Target, a BadM/Rrf2 family transcriptional regulator from Cyanobacteriota: MQMKILRSPVSYSLLPAPYSLLKIFSLVELSCKSEYAILALLELATHYESGEPLQIRQIAVQKNIPDRYLEQLLATLRRGGLVKSVRGSKGGYLLAQEPWKINLFDVLVCLEGIDVHKCEDQVKSPSADQAILEEIWTEVRENANLVLKKYTLADICEKRNSRQQLDIMYYI

Starting design, a 71-residue minibinder: PESLEEFFDRNFDNIFFFFAEKMGPFEFDRRYAGENGDLSEDERRERLFRLMQAYLEQGDEELALFLRALQ

Co-folded model of the target and the binder:
Amino acid sequence: MQMKILRSPVSYSLLPAPYSLLKIFSLVELSCKSEYAILALLELATHYESGEPLQIRQIAVQKNIPDRYLEQLLATLRRGGLVKSVRGSKGGYLLAQEPWKINLFDVLVCLEGIDVHKCEDQVKSPSADQAILEEIWTEVRENANLVLKKYTLADICEKRNSRQQLDIMYYI
Amino acid sequence: PESLEEFFDRNFDNIFFFFAEKMGPFEFDRRYAGENGDLSEDERRERLFRLMQAYLEQGDEELALFLRALQ
């Protein structure tokens, strides 16, 4: 049976600026998938020094992630080389690398297995204005990537620990 | 030519996350895992496949654009 996929053009364009703004906002917002994946990785990083594998349920409860969603996230992260699994009754998940070697850019690259933004083939010959906007957008993406490369999982754990230490001092 | 089943199997992860985000992760988890969490992996895959089929039959444009990008 042949797969039925709509081939008709959805629209040639609404105003390019509104579409461009939606793409800009989409790129700077953390998707649900990315947020949950980072939170799961942070839980593994927090327990890295113990060497004890964490079970899915332990991560799911601590980070408030649905169990099957987390299961699928961990499978994706394992295929991307960021986590490894240990079988058995005492098994679970571990980071596959040291937390100070995994930055947020590495995580997002692992999660983006398909470029869903490639569907803008409708613009074949951009105007001068569109070319200028594309240059600006490229600069935004490059700077965003630089920021994401600055922060490792270890850095985020350190920031969380520092904030918790300040909270304890404040309430004593 | 690639069947719908073969396309689904090849793109399972992407289709999974598409519907999880479309429905909301907790609502999708409840429907995907079943109310009591007693569905097998094969039953969960079948349920997701049928969900995809239903949305395609209804002409859901968001899904159609998403699937086209996967090709």
């Amino acid at each position: 049976m042949q797969m039925k996929i709509l081939r008709s053009p959805v629209s040639y364009s609404l105003l390019p600026a509104p579409y461009s703004l939606l793409k800009i906002f989409s790129l700077v917002e953390l998707s649900c998938k990315s947020e949950y994946a980072i939170l799961a990785l942070l839980e593994l990083a927090t327990h890295y020094e113990s060497g004890e594998p964490l079970q899915i349920r332990q991560i799911a409860v601590q980070k408030n992630i649905p169990d099957r969603y987390l299961e699928q996230l961990l499978a994706t992260l394992r295929r991307g080389g960021l986590v490894k699994s240990v079988r058995g009754s005492k098994g679970g998940y571990l980071l596959a690398q040291e937390p100070w070697k995994i930055n947020l850019f590495d995580v997002l690259v692992c999660l983006e297995g398909i470029d869903v933004h490639k569907c803008e083939d409708q613009v074949k010959s951009p105007s001068a204005d569109q070319a200028i906007l594309e240059e600006i957008w490229t600069e935004v993406r490059e700077n965003a990537n630089l920021v994401l490369k600055k922060y490792t999982l270890a850095d985020i754990c350190e920031k969380r620990n520092s904030r918790q230490q300040l909270d304890i001092m404040y309430y004593i | 030519p690639e069947s719908l089943e073969e396309f689904f199997d090849r793109n399972f992860d992407n289709i999974f996350f598409f519907f999880a985000e479309k429905m909301g992760p907790f609502e999708f988890d409840r429907r995907y895992a079943g109310e009591n969490g007693d569905l097998s992996e094969d039953e969960r895959r079948e349920r997701l496949f049928r969900l995809m089929q239903a949305y395609l039959e209804q002409g859901d444009e968001e899904l159609a654009l998403f699937l086209r990008a996967l090709q």

The site centres on the target helix carrying Asp67, Arg68, Tyr69, Gln72, Thr76 and Arg79, together with the preceding loop, Asn64 to Pro66, and nearby Cys32, Lys33 and Tyr36. The binder's first helix lays Phe16, Phe17 and Ala20 against target Tyr69, while its second brings Pro25, Phe26 and Asp29 to the loop. All structures and outcomes here are computed rather than measured. Each trial alters the parent, the best design so far.

## Trial 1: Position 2

Swapping Glu2 to Gln is probably a wash for predicted binding. This binder loop residue only grazes target Met3, and Gln finds no lasting partner as the pose shifts. The parent stays.

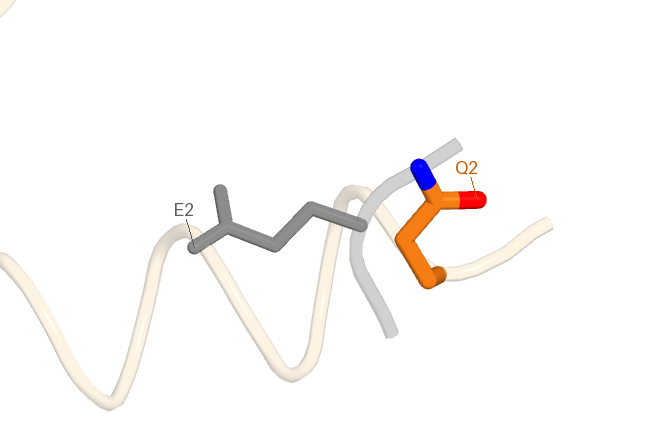
Glu2 to Gln, with the old side chain gray and the new one orange; target residues, blue elsewhere, are too distant to appear. These views use one predicted model apiece and draw its polar contacts as dashes; the text goes by what most predictions agree on, which may be fewer bonds.

## Trial 2: Position 12

Phe12 to Val versus the parent: the predicted advantage goes to the parent. In the binder's first helix, Phe12 rests against target Gln72, whereas the Val variant cannot be placed reliably. A smaller, beta-branched residue may weaken local packing or the helix itself.

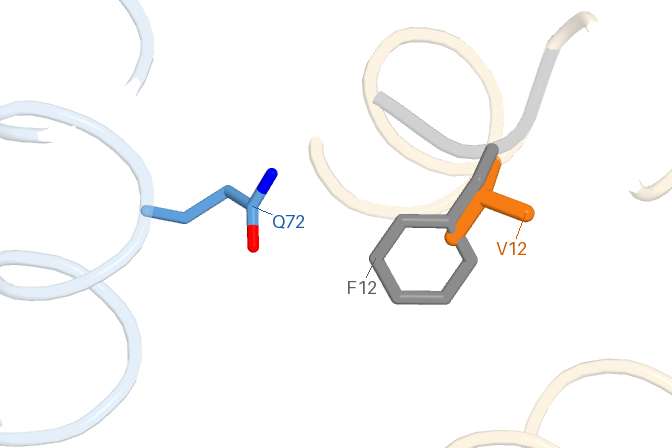
Phe12 to Val beside target Gln72, with the variant laid onto the parent's pose.

## Trial 3: Position 65

If the binder swaps Leu65 to Trp, its engagement is expected to be preserved. Leu, in the fourth helix, brushes target Val10. In a shifted pose, Trp brushes Ala17 and Tyr19 instead, apparently finding little use for its large ring. The swap is not kept.

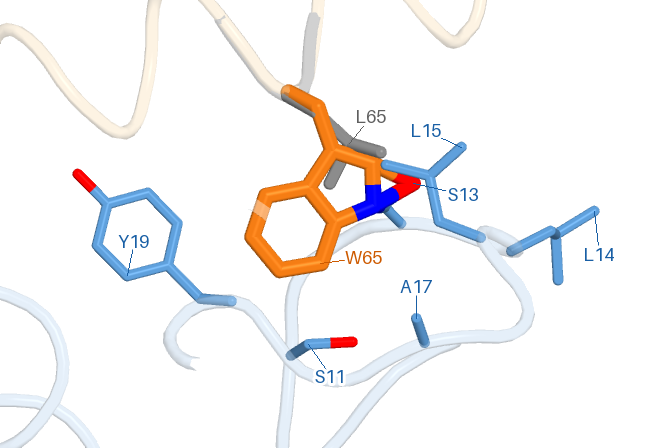
Leu65 to Trp near target Leu14, Ala17 and Tyr19, with the parent laid onto the new pose.

## Trial 4: Positions 13 and 26

The variant combining Asp13 to Glu and Phe26 to Trp is predicted to engage more strongly than the parent. In the first helix, the longer Glu13 keeps the salt bridge to target Arg79 and trades a hydrogen bond to Gln72 for one to Thr76, which it also lies against. In the second, Trp26 covers target Asn64, Ile65 and Pro66, as Phe did.

The pose shifts and binder Phe12 leaves target Gln72, so that contact seems dispensable. Neither swap can be credited alone, and both carry forward.

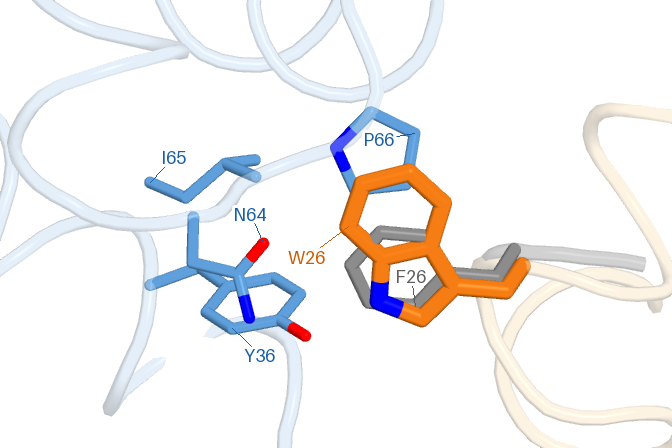
Phe26 to Trp beside target Tyr36, Asn64, Ile65 and Pro66.

## Trial 5: Position 65

Leu65 to Met probably makes no difference to modelled binding. Neither side chain holds a steady contact with the target, which suggests this position lies outside the working interface. Leu stays.

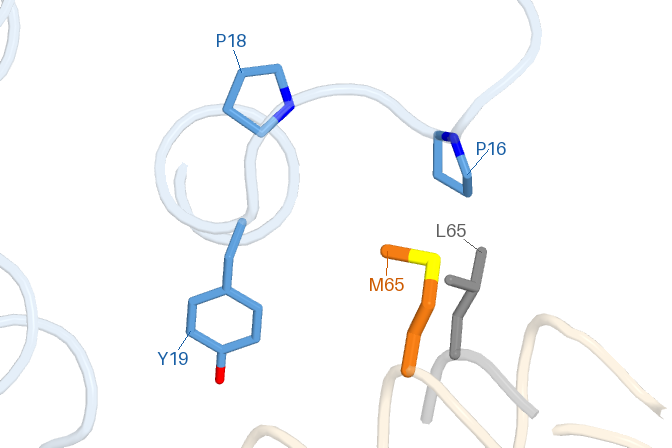
Leu65 to Met near target Pro16, Pro18 and Tyr19.

## Trial 6: Position 29

Asp29 to Leu versus the parent: a large predicted advantage to the parent. Asp29, in the second helix, sits against target Pro66, and with Leu no convincing pose emerges. Leu is similar in size but cannot accept hydrogen bonds, so polarity may matter here.

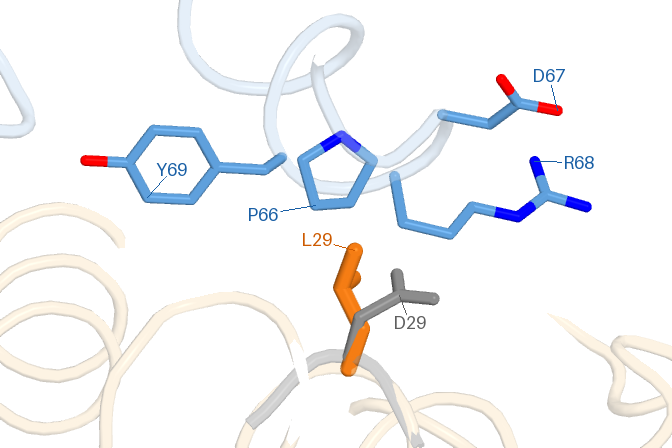
Asp29 to Leu, laid onto the parent's pose, beside target Pro66 through Tyr69.

## Trial 7: Position 13

With Glu13 changed to Asn, modelled engagement is likely preserved. The salt bridge to target Arg79 goes, but Asn hydrogen-bonds to both Gln72 and Thr76. The pose also shifts, returning binder Phe12 to target Gln72. These contacts may offset the lost charge, but a tie leaves Glu in place.

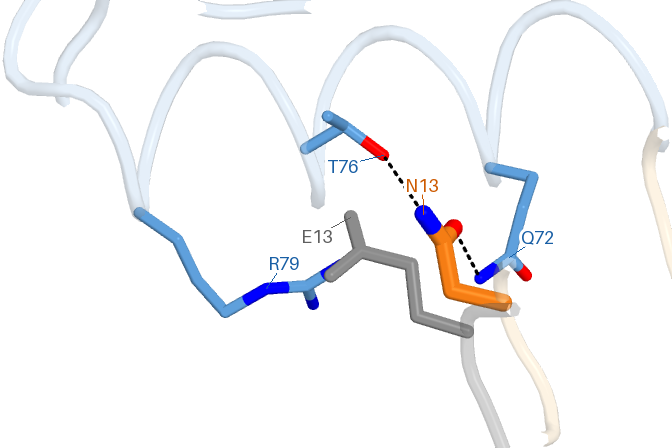
Glu13 to Asn beside target Gln72, Thr76 and Arg79.

## Trial 8: Position 13

The Glu13 to Trp variant is predicted to engage far less strongly than the parent. Glu bonds to target Thr76 and Arg79, while Trp leaves the binder without a dependable pose. A bulky ring plausibly fits this polar patch poorly.

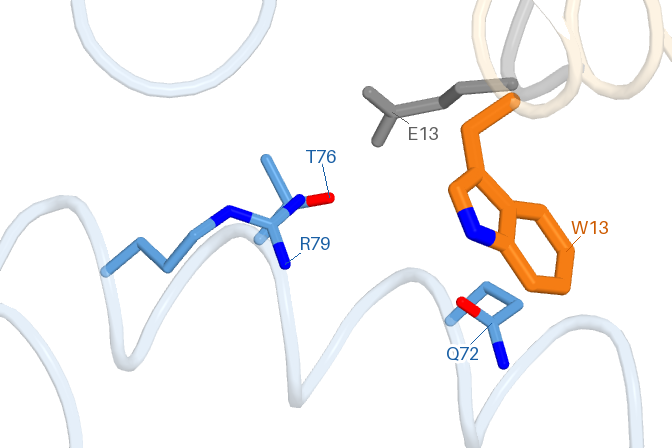
Glu13 to Trp with target Gln72, Thr76 and Arg79.

## Trial 9: Position 29

Asp29 to Glu is a probable large improvement in computed binding. Where Asp lay only against target Pro66, Glu also lies along Arg68 and hydrogen-bonds to the backbone of Asp67, Arg68 and Tyr69. Binder Trp26 gains a hydrogen bond to target Tyr36 as well.

The first turn of a helix has unpaired backbone NH groups and a partial positive charge. One extra methylene seems to let the carboxylate reach and cap this end of the target helix. Glu29 joins the parent.

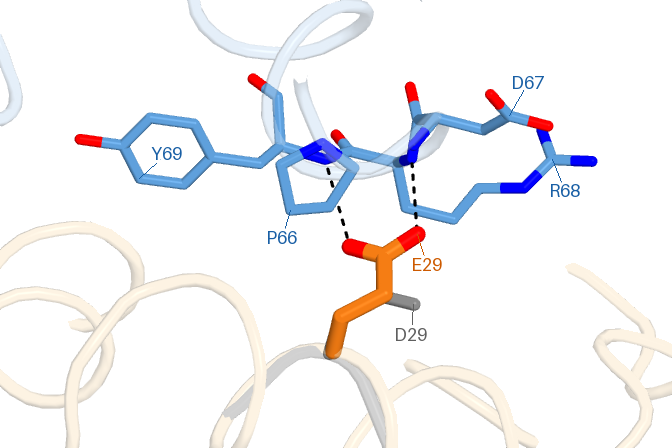
Asp29 to Glu beside target Pro66, Asp67, Arg68 and Tyr69.

## Trial 10: Position 16

Phe16 to Thr versus the parent: the prediction favors the parent by a wide margin. From the first helix, Phe16 presses on target Tyr69 and Gln72, and the Thr variant has no trustworthy placement. Thr is probably too small to replace the ring, and it also suits helices less well.

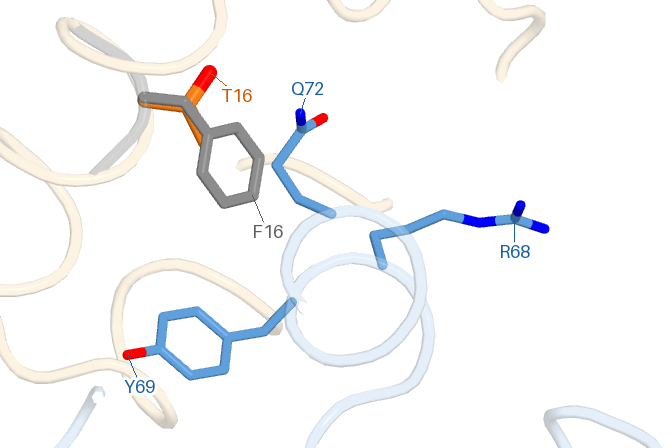
Phe16 to Thr, laid onto the parent's pose, with target Arg68, Tyr69 and Gln72.

## Trial 11: Position 32

If the binder swaps Tyr32 to Glu, its engagement is expected to be greatly impaired. Tyr32, in the second helix, lies against target Arg68, which Glu hardly reaches. The pose shifts, and although binder Glu41 gains a salt bridge to that arginine, Glu29 loses its bond to the backbone of target Tyr69. Opposite charge seems a poor substitute for the ring's packing here.

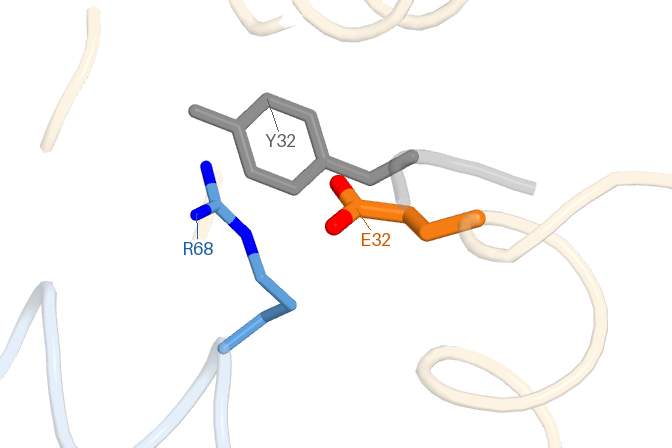
Tyr32 to Glu beside target Arg68.

## Trial 12: Position 13

The Glu13 to Met variant is modelled as engaging less strongly than the parent. In a shifted pose, Met lies across target Ala75, Thr76 and Arg79, but the hydrogen bond and salt bridge are gone. Nonpolar contact apparently does not repay their loss.

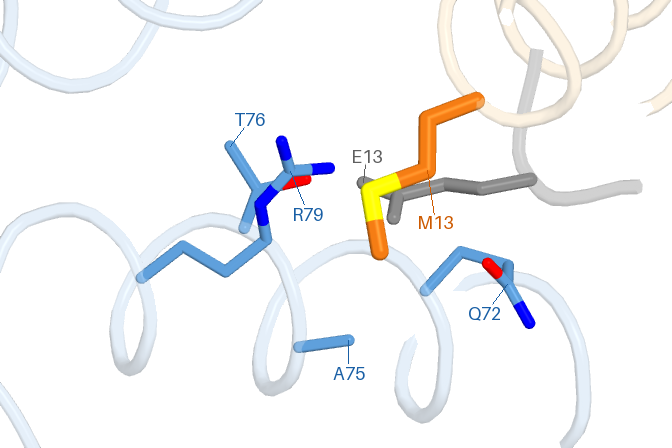
Glu13 to Met with target Gln72, Ala75, Thr76 and Arg79.

## Trial 13: Position 13

Glu13 to Val probably impairs predicted binding. Short and nonpolar, Val only skims target Gln72, Thr76 and Arg79 and makes none of Glu's bonds. This again points to a need for a polar side chain.

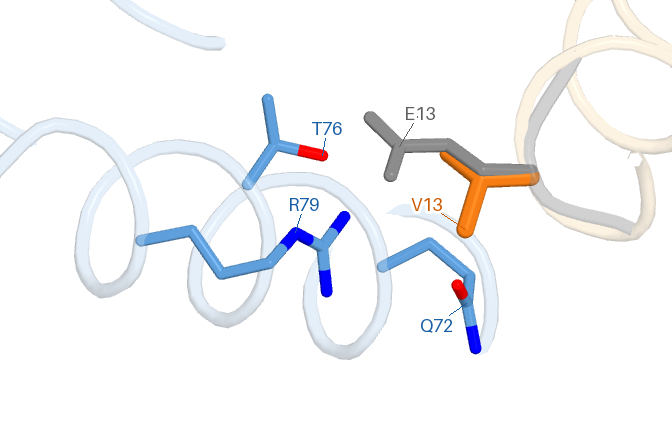
Glu13 to Val near target Gln72, Thr76 and Arg79, with the parent laid onto the new pose.

## Trial 14: Position 29

Glu29 to Ala versus the parent: the parent is far ahead in predicted binding. Ala removes the carboxylate that holds the target backbone from Asp67 to Tyr69, and no reliable pose remains. The result fits the helix-capping interpretation.

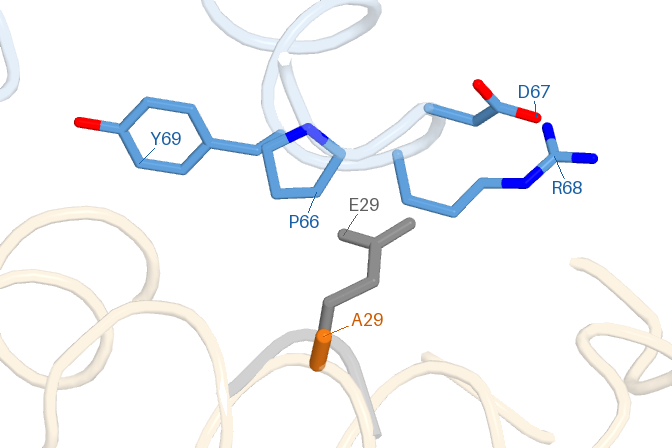
Glu29 to Ala, laid onto the parent's pose, beside target Pro66 through Tyr69.

## Trial 15: Position 16

With Phe16 changed to Tyr, computed engagement is likely impaired. The ring still meets target Tyr69 and Gln72, and binder Glu21 gains contacts with target Ser31, Cys32 and the Lys33 backbone. However, binder Glu29 loses its packing against target Arg68 and its backbone bonds to Asp67 and Arg68. Accommodating the added hydroxyl may disturb the cap.

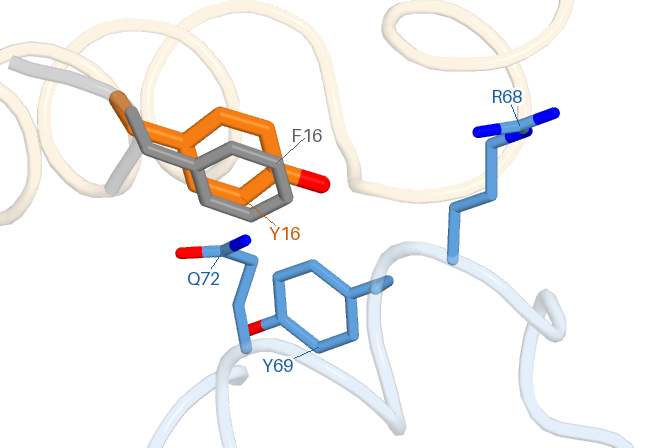
Phe16 to Tyr with target Arg68, Tyr69 and Gln72.

## Trial 16: Position 37

The Gly37 to Asp variant is predicted to engage more strongly than the parent. Gly37, in a binder loop, has no lasting target contact. With a shift in pose, Asp forms a salt bridge to target Arg68, which appears to outweigh repulsion from nearby target Asp67. The swap is kept.

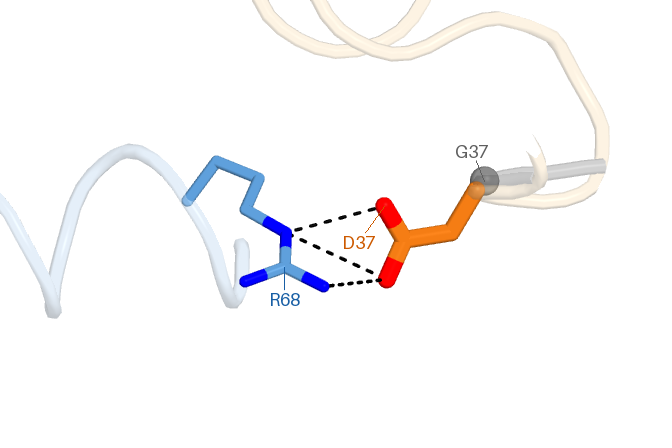
Gly37 to Asp beside target Arg68, with the parent laid onto the new pose.

## What the target wants

The best design carries Asp13 to Glu, Phe26 to Trp, Asp29 to Glu and Gly37 to Asp. It is predicted to bind far better than the start, with a confidently modelled interface.

Its sequence: PESLEEFFDRNFENIFFFFAEKMGPWEFERRYAGENDDLSEDERRERLFRLMQAYLEQGDEELALFLRALQ

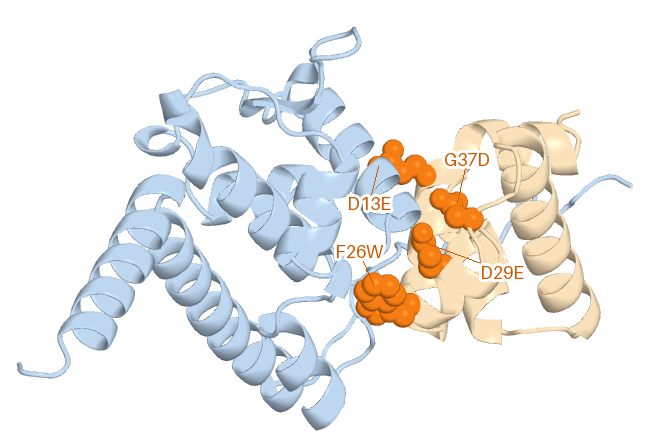
The final complex, with the target pale blue, the binder pale orange and side chains that differ from the start as orange spheres.

Above all, the predictions favor Glu at binder position 29, where it reaches the target backbone from Asp67 to Tyr69. Asp does much less well, and nonpolar Leu and Ala are strongly disfavored. At position 13 they favor a hydrogen-bonding side chain facing target Thr76, either Glu or Asn, over Met, Val and especially Trp.

Rings supply much of the modelled packing. Binder position 16 does best with Phe, as Tyr is worse and Thr far worse, and Phe12 is preferred to Val. Binder Trp26 covers the target loop and bonds to Tyr36, though its own contribution is not isolated. Binder Phe17, Ala20 and Pro25 surround target Tyr69 but remain untested.

Around target Arg68, the predictions favor keeping the ring of binder Tyr32 and supplying negative charge from loop position 37, rather than trading that ring for an acid.